Designing a nanobody against a LexA DNA-binding domain protein

The target was a LexA DNA-binding domain-containing protein from Eubacteriales, possibly just one domain of it.

Target sequence: MQKHPPRNHEKRIQIMEYMLNFATEQGRQPSVREIGIAAGLQSTSTTAGYLKRMVNEGLLAKSEKAKRSYFVTGYAAEMLRGKAS

The binder was a 118-residue nanobody, numbered here sequentially, like the target.

Starting sequence: QVQLVESGGGLVQAGGSLRLSCAASGSTFSINAMGWYRQAPGKQRDFLAVILRGGTTYYADSVKGRFTISRDNAKNTAYLQMNSLKVEDTAVYYCAAHVVTGTERTYWGQGTQVTVSS

Backbone model:
């Protein structure tokens, strides 16, 4: 049986929190592969699909300098801080 | 460029309800998300709720269950339904439009006062 994808926003939040922590700790953005492993996704193709949807929604943006490099937008980071309060 | 016009603020008794509206005009097809924020005197602006282009919503934990954000795409208008209001909800409420095209920009409304009395 195929698992249902997370409803609404759970996986998206997991990915954004990982990316923010990673950037702080490592001084760079995580690769698609690193994001996929951290999020428990089975393939880089599945991970890229989540990231592309999140870019379309404005949660992430793509780097102009590096292919397949993404970062969390300022408003999404602020949204995450509000959820922790 | 995006312009936002807010309405629906005012005075309400604790336990009551208000519905805020935010009408967007200008380059509205570039808006990735619309959100609501508030600022009480002497405090930093707080995130409340956001609705993304695809309809997904996120809420601050402090208002989850009491506030509902929605959007009328035909009118380019976002709404914040506020129920079970508390004195602590007293603040200036701001609508925001978030645009992410190459760089990130946020457009703000003028703010509308919400005052909750006991």
């Amino acid at each position: 049986m195929q698992k249902h994808p997370p409803r609404n926003h759970e996986k998206r939040i997991q990915i954004m929190e990982y990316m923010l922590n990673f950037a702080t700790e490592q001084g760079r953005q995580p690769s698609v592969r690193e994001i996929g492993i951290a999020a428990g996704l089975q393939s880089t193709s599945t991970t890229a699909g989540y990231l592309k949807r999140m870019v379309n929604e404005g949660l992430l943006a793509k780097s102009e300098k590096a292919k397949r490099s993404y970062f969390v937008t300022g408003y999404a980071a602020e949204m995450l801080r509000g959820k922790a309060s | 460029q995006v312009q936002l016009v807010e309405s629906g603020g005012g005075l309400v008794q604790a336990g009551g309800s208000l519905r805020l509206s935010c009408a967007a005009s200008g380059s509205t097809f570039s808006i990735n998300a619309m959100g609501w924020y508030r600022q009480a005197p002497g405090k930093q602006r707080d995130f409340l709720a956001v609705i993304l282009r695809g309809g997904t919503t996120y809420y601050a934990d402090s208002v989850k269950g009491r506030f509902t954000i929605s959007r009328d795409n035909a009118k380019n208008t976002a709404y914040l339904q506020m129920n079970s209001l508390k004195v602590e909800d007293t603040a200036v409420y701001y609508c925001a439009a978030h645009v992410v095209t190459g760089t990130e920009r946020t457009y703000w409304g003028q703010g509308t006062q919400v005052t909750v009395s006991s």

The site was mostly helical. On the target, H9, I13, L59 and M79 faced the binder's CDR2, the stretch from T73 to Y75 faced CDR3, and E78 and K83 met the framework.

Everything said here about structures and binding came from computer predictions, not from experiments. A script chose the mutations, always in the binder, and each design was built on the current lead and compared with it.

1. The first design, Y58→F with V100→T, scored above the starting nanobody and became the current lead. In CDR2, F58 kept the tyrosine's contacts with target H9, I13 and M79, a largely nonpolar patch that may have had little use for a hydroxyl. In CDR3, T100 still met target G58 and T73 and added Y75. Either mutation could have supplied the gain.

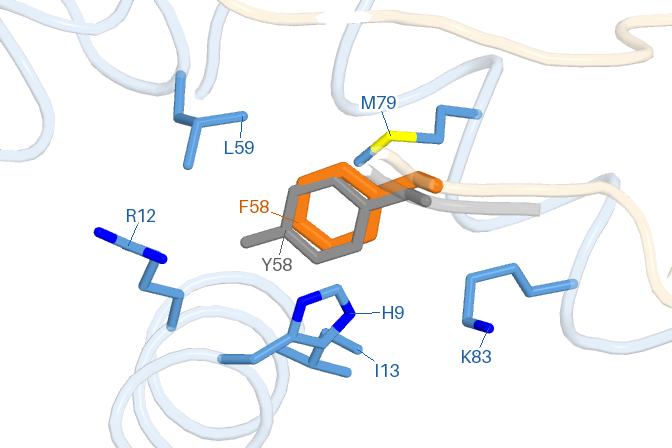
Y58→F near target H9, I13 and M79, with the old side chain gray, the new one orange and target residues blue. Each close-up shows one of several predicted models, with close polar atoms joined by dashes; some don't hold up in repeat predictions, and the text doesn't count them.

2. With I31→N and T56→L, the design ranked higher again, and both were carried forward. Position 31 in CDR1 made no lasting contact either way. T56 had only grazed the target, whereas the larger leucine settled against H9 and R12, a plausible source of the gain. Elsewhere, binder R53 gained contacts with target N56, while binder R45 lost a salt bridge to E78.

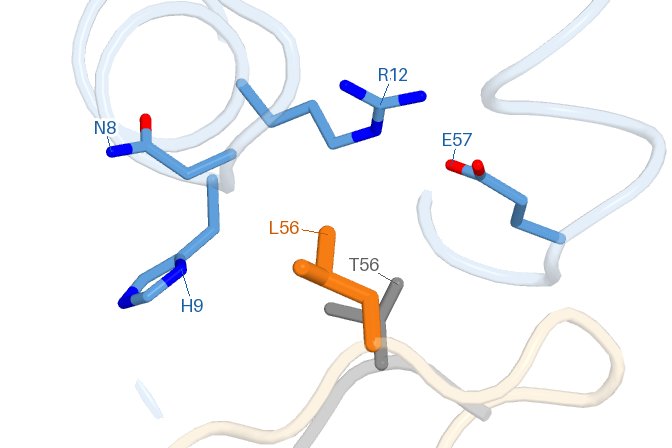
T56→L beside target H9, R12 and E57.

3. L56→T with H98→Y scored far below the current lead. The old side chains had rested on target H9 and R12, and on Y75, respectively. The model could not place this variant reliably, so its new contacts were unknown.

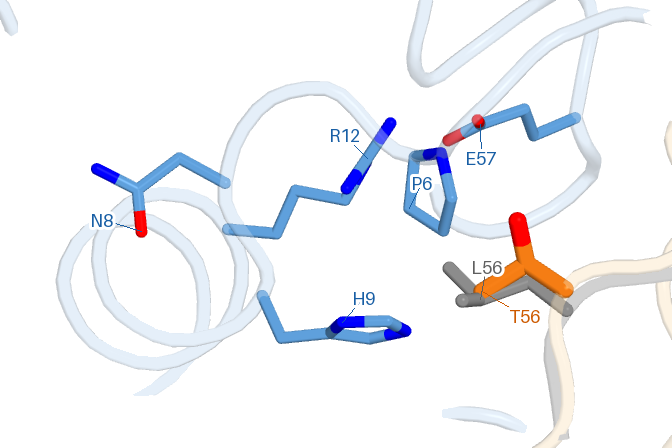
L56→T near target H9 and R12.

4. Two CDR3 mutations, H98→V and E104→T, also ranked far lower, leaving the binding position uncertain. H98 had lain against target Y75, and E104 had hydrogen-bonded to the backbone of G74 and Y75. Short, branched replacements may have reached neither.

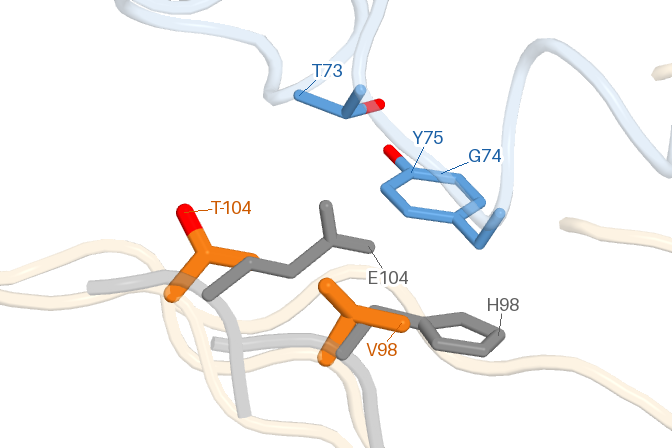
H98→V and E104→T, laid onto the earlier design's pose, near target T73, G74 and Y75.

5. Pairing L52→F with E104→D put the design far below the lead. The phenylalanine in CDR2 left target E57 and spread across G58, L59, Y75, A76 and M79. The aspartate kept the charge but, one carbon shorter, lost its hold on the target. Broader contact evidently did not ensure a better prediction.

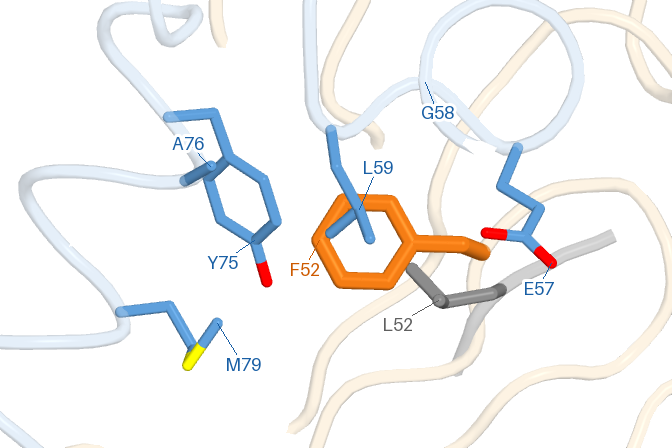
L52→F among target E57, L59, Y75 and M79.

6. L56→H and F58→T together ranked far lower, with no dependable model of the complex. In the lead, L56 covered target H9 and R12, and F58 covered H9, I13, L59 and M79. More polar replacements probably suited that surface poorly.

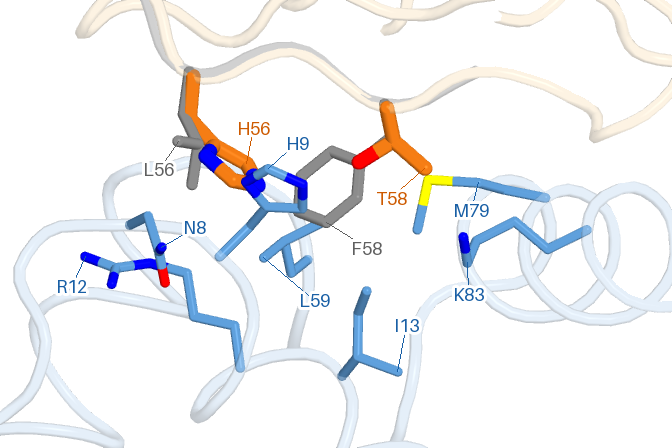
L56→H and F58→T, laid onto the earlier design's pose, near target H9, R12, I13 and M79.

7. The design carrying L56→T and E104→Y scored far below the lead and could not be placed with confidence. Besides giving up the leucine beside target R12, it swapped a carboxylate, well suited to accepting backbone hydrogen bonds at G74 and Y75, for a bulky ring.

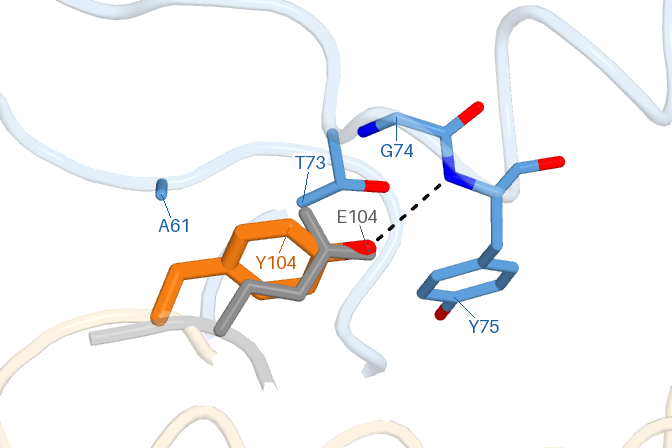
E104→Y near target T73, G74 and Y75.

8. Restoring two starting residues, L56→T and T100→V, ranked lower. T56 merely brushed target H9, R12 and E57, while V100 kept T73 and Y75 but lost G58. This milder drop suggested that L56→T alone did not explain designs 3 and 7.

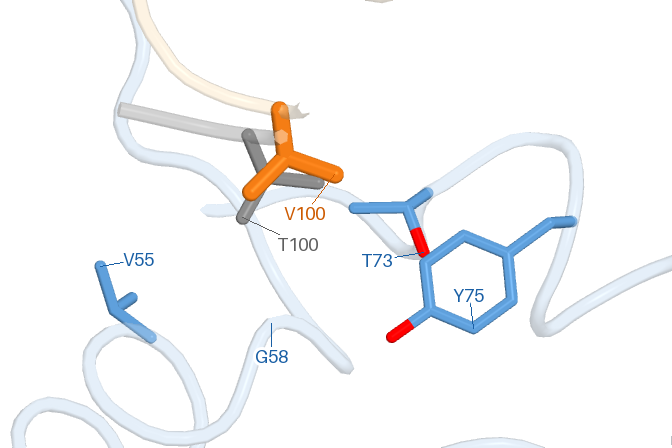
T100→V near target G58, T73 and Y75.

9. L56→F with F58→N scored far below the lead, and no trustworthy arrangement emerged. The ring added at 56 may have crowded target H9 and R12, or the small, polar asparagine may have left I13, L59 and M79 uncovered.

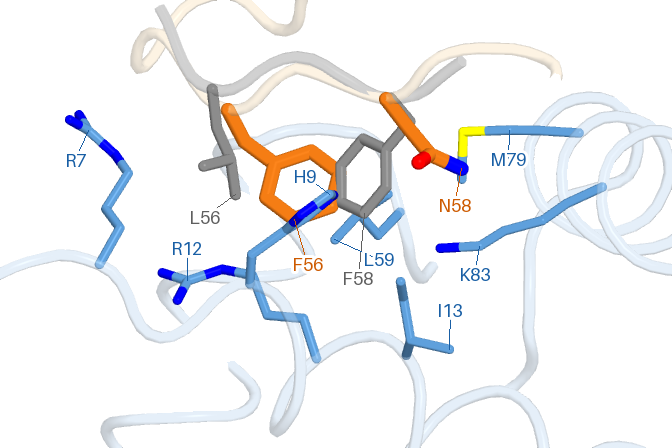
L56→F and F58→N near target H9, R12, I13 and M79.

10. A single mutation, L52→V, ranked higher and gave the new current lead. Valine kept the leucine's contacts with target E57 and L59. Meanwhile, binder V50 reached Y75, and binder R53 formed a backbone-to-backbone hydrogen bond with E57. The smaller side chain may have let CDR2 sit closer.

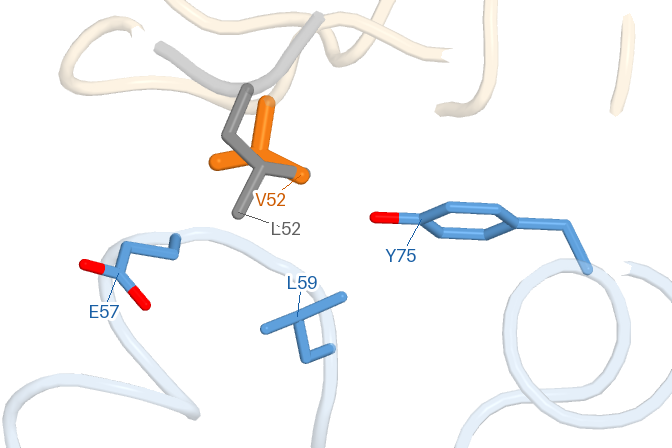
L52→V near target E57, L59 and Y75.

11. T57→A and Y59→M, both in CDR2, scored far below this lead, with no reliable placement. T57 had made a backbone hydrogen bond to target H9, and Y59 had scarcely reached K83. Alanine can make the same backbone bond, so the old contacts did not readily explain the drop.

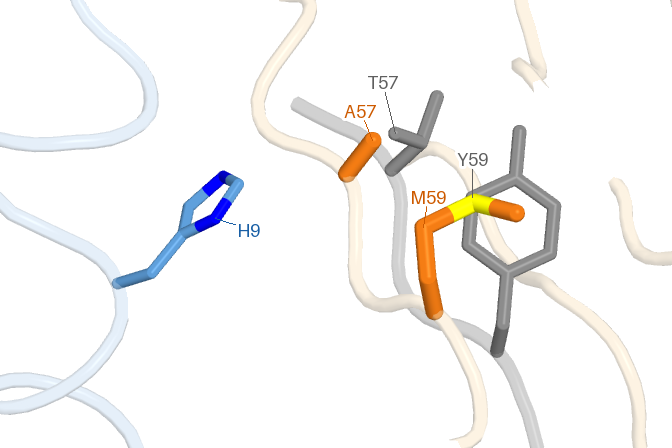
T57→A and Y59→M, with target H9.

12. At the same positions, T57→G and Y59→R ranked far lower. G57 lost the hydrogen bond to target H9, R59 only skimmed K83, and binder R53 lost its hold on E57. A flexible glycine may have loosened the loop, though arginine also brought positive charge near a target lysine.

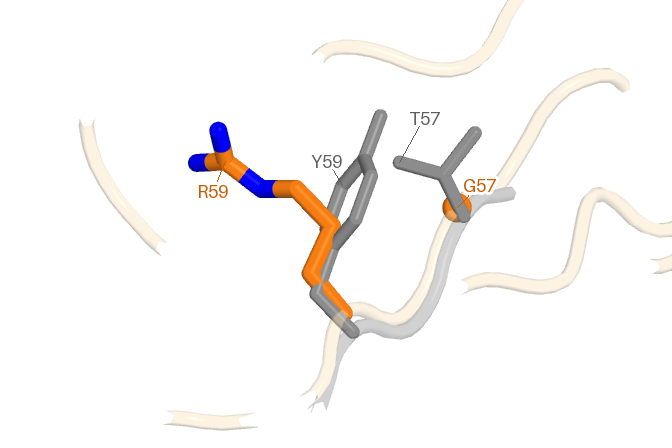
T57→G and Y59→R, with no target residue close enough to be drawn.

13. Combining V50→A with R53→F ranked far lower and left the complex unresolved. V50 had touched target Y75 and M79, which alanine might not reach. R53 had lain along E57, an acidic neighbor probably better matched by arginine than by phenylalanine.

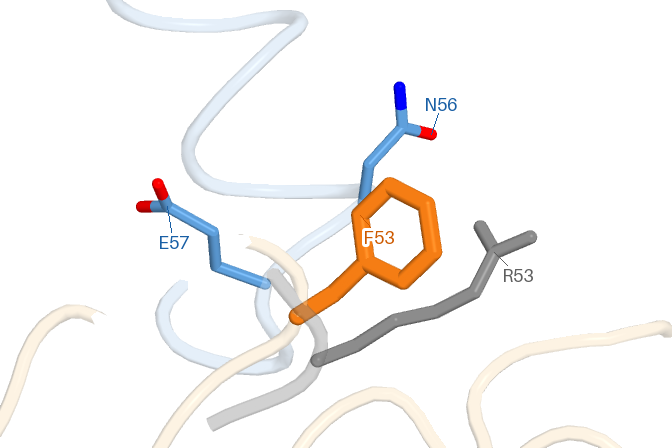
R53→F near target N56 and E57.

14. V52→I with F58→P scored far below the lead. Isoleucine kept target E57 and L59 and added Y75, but proline retained only M79 of the phenylalanine's patch. The backbone hydrogen bonds from binder R53 and T57 vanished, as did the contact between L56 and target R12, consistent with proline distorting CDR2.

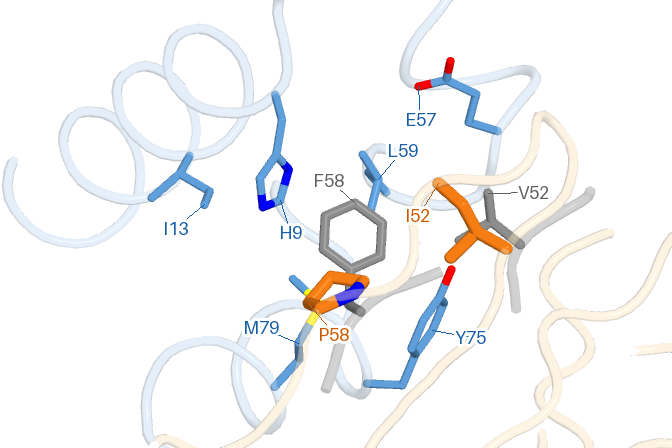
V52→I and F58→P near target H9, I13, L59, Y75 and M79.

15. Back in CDR3, H98→K and E104→N ranked far lower, without a credible binding position. Lysine offered no ring to lay against target Y75, and asparagine was shorter than glutamate and uncharged, presumably a poorer partner for the backbone there.

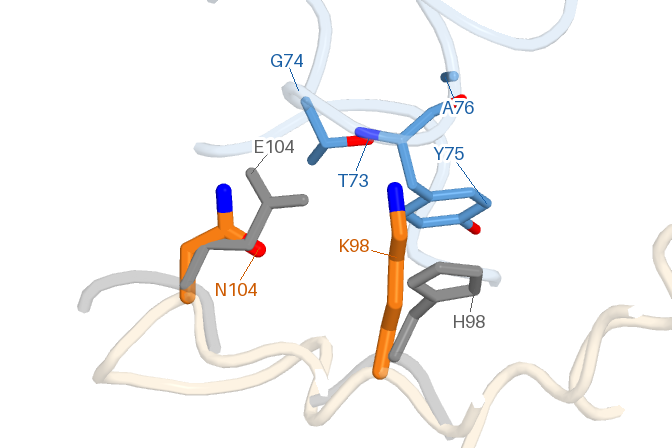
H98→K and E104→N, laid onto the earlier design's pose, near target T73, G74 and Y75.

16. The design with T57→S and H98→V scored far below the lead, its placement again uncertain. Serine could in principle have kept the backbone bond to target H9, which cast suspicion on losing the histidine beside Y75, although the pair could not be separated.

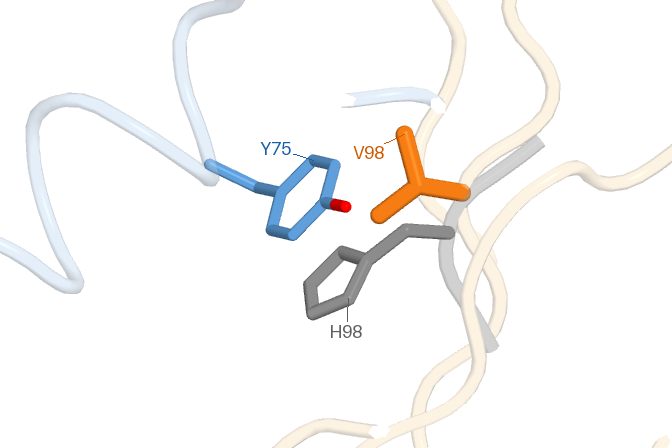
H98→V beside target Y75.

17. R53→K with T100→V ranked about level with the lead, which was retained. K53 still lay against target E57, though without the backbone hydrogen bond, and V100 again lost G58. These conservative swaps seemed tolerable, which pointed to L56→T as the likelier cost in design 8.

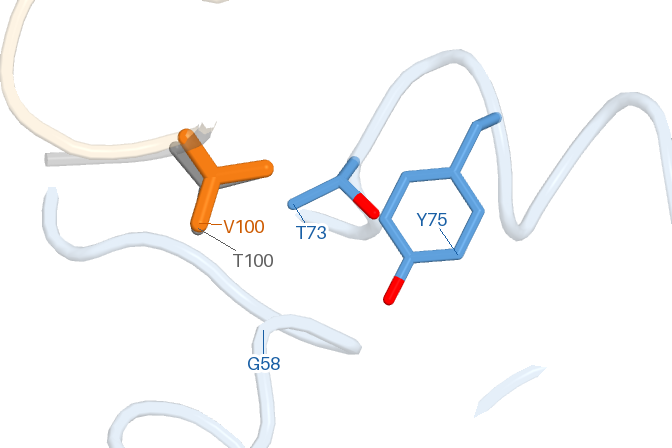
T100→V beside target G58, T73 and Y75.

18. H98→M and E104→L scored far below the lead, and the model found no convincing fit. Both replacements were nonpolar, and a leucine side chain could not accept the hydrogen bonds that E104 took from target G74 and Y75.

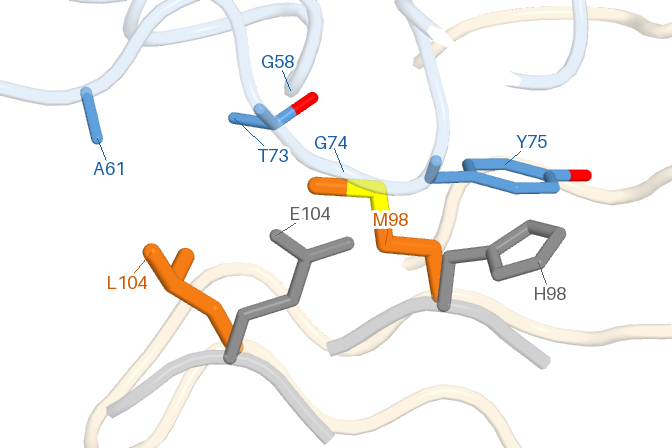
H98→M and E104→L near target T73, G74 and Y75.

19. On its own, F58→S ranked far lower. Removing the ring that spanned target H9, I13, L59 and M79 was enough to leave the nanobody without a reliable placement. The same loss could have accounted for designs 6, 9 and 14.

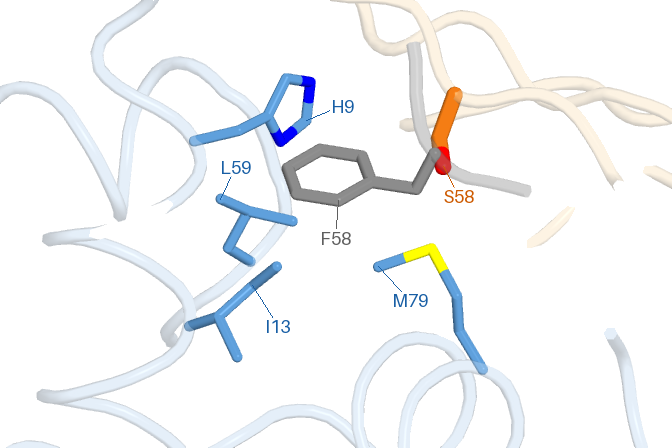
F58→S near target H9, I13, L59 and M79.

The best overall was design 10, carrying I31→N, L52→V, T56→L, Y58→F and V100→T. It ranked far higher than the starting nanobody, and its interface was predicted with confidence.

Final sequence: QVQLVESGGGLVQAGGSLRLSCAASGSTFSNNAMGWYRQAPGKQRDFLAVIVRGGLTFYADSVKGRFTISRDNAKNTAYLQMNSLKVEDTAVYYCAAHVTTGTERTYWGQGTQVTVSS

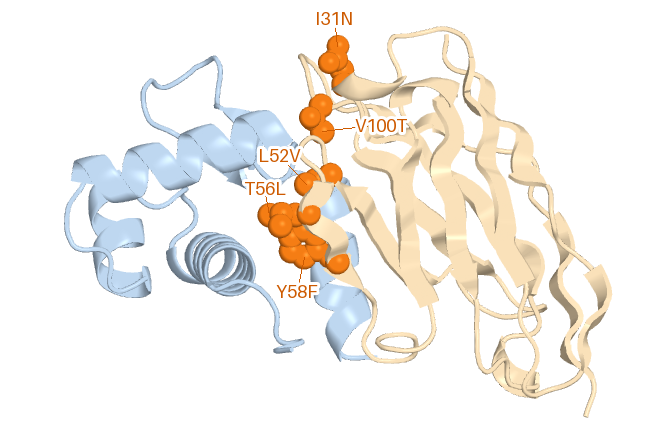
The final complex, with the target pale blue, the binder pale orange and side chains that differ from the start as orange spheres.

What did this target want from a binder? In CDR2, the predictions favored an aromatic ring at 58 over target H9, I13, L59 and M79, a compact valine at 52 beside E57 and L59, and probably leucine at 56 against R12. They also favored keeping V50, T57 and a long, basic residue at 53, though these were only changed in pairs.

In CDR3, the predictions favored H98 against target Y75 and a glutamate at 104 reaching the backbone of G74 and Y75, while position 100 appeared to accept threonine or valine. In the final model, binder F47 in the framework also met target M79, and D61 formed a salt bridge with K83, but neither was varied.

The clearest thing to avoid was a small, polar residue at 58. Every design that replaced T57, H98 or E104 also scored far below its lead, always alongside a second mutation, so the predictions favored leaving those residues in place.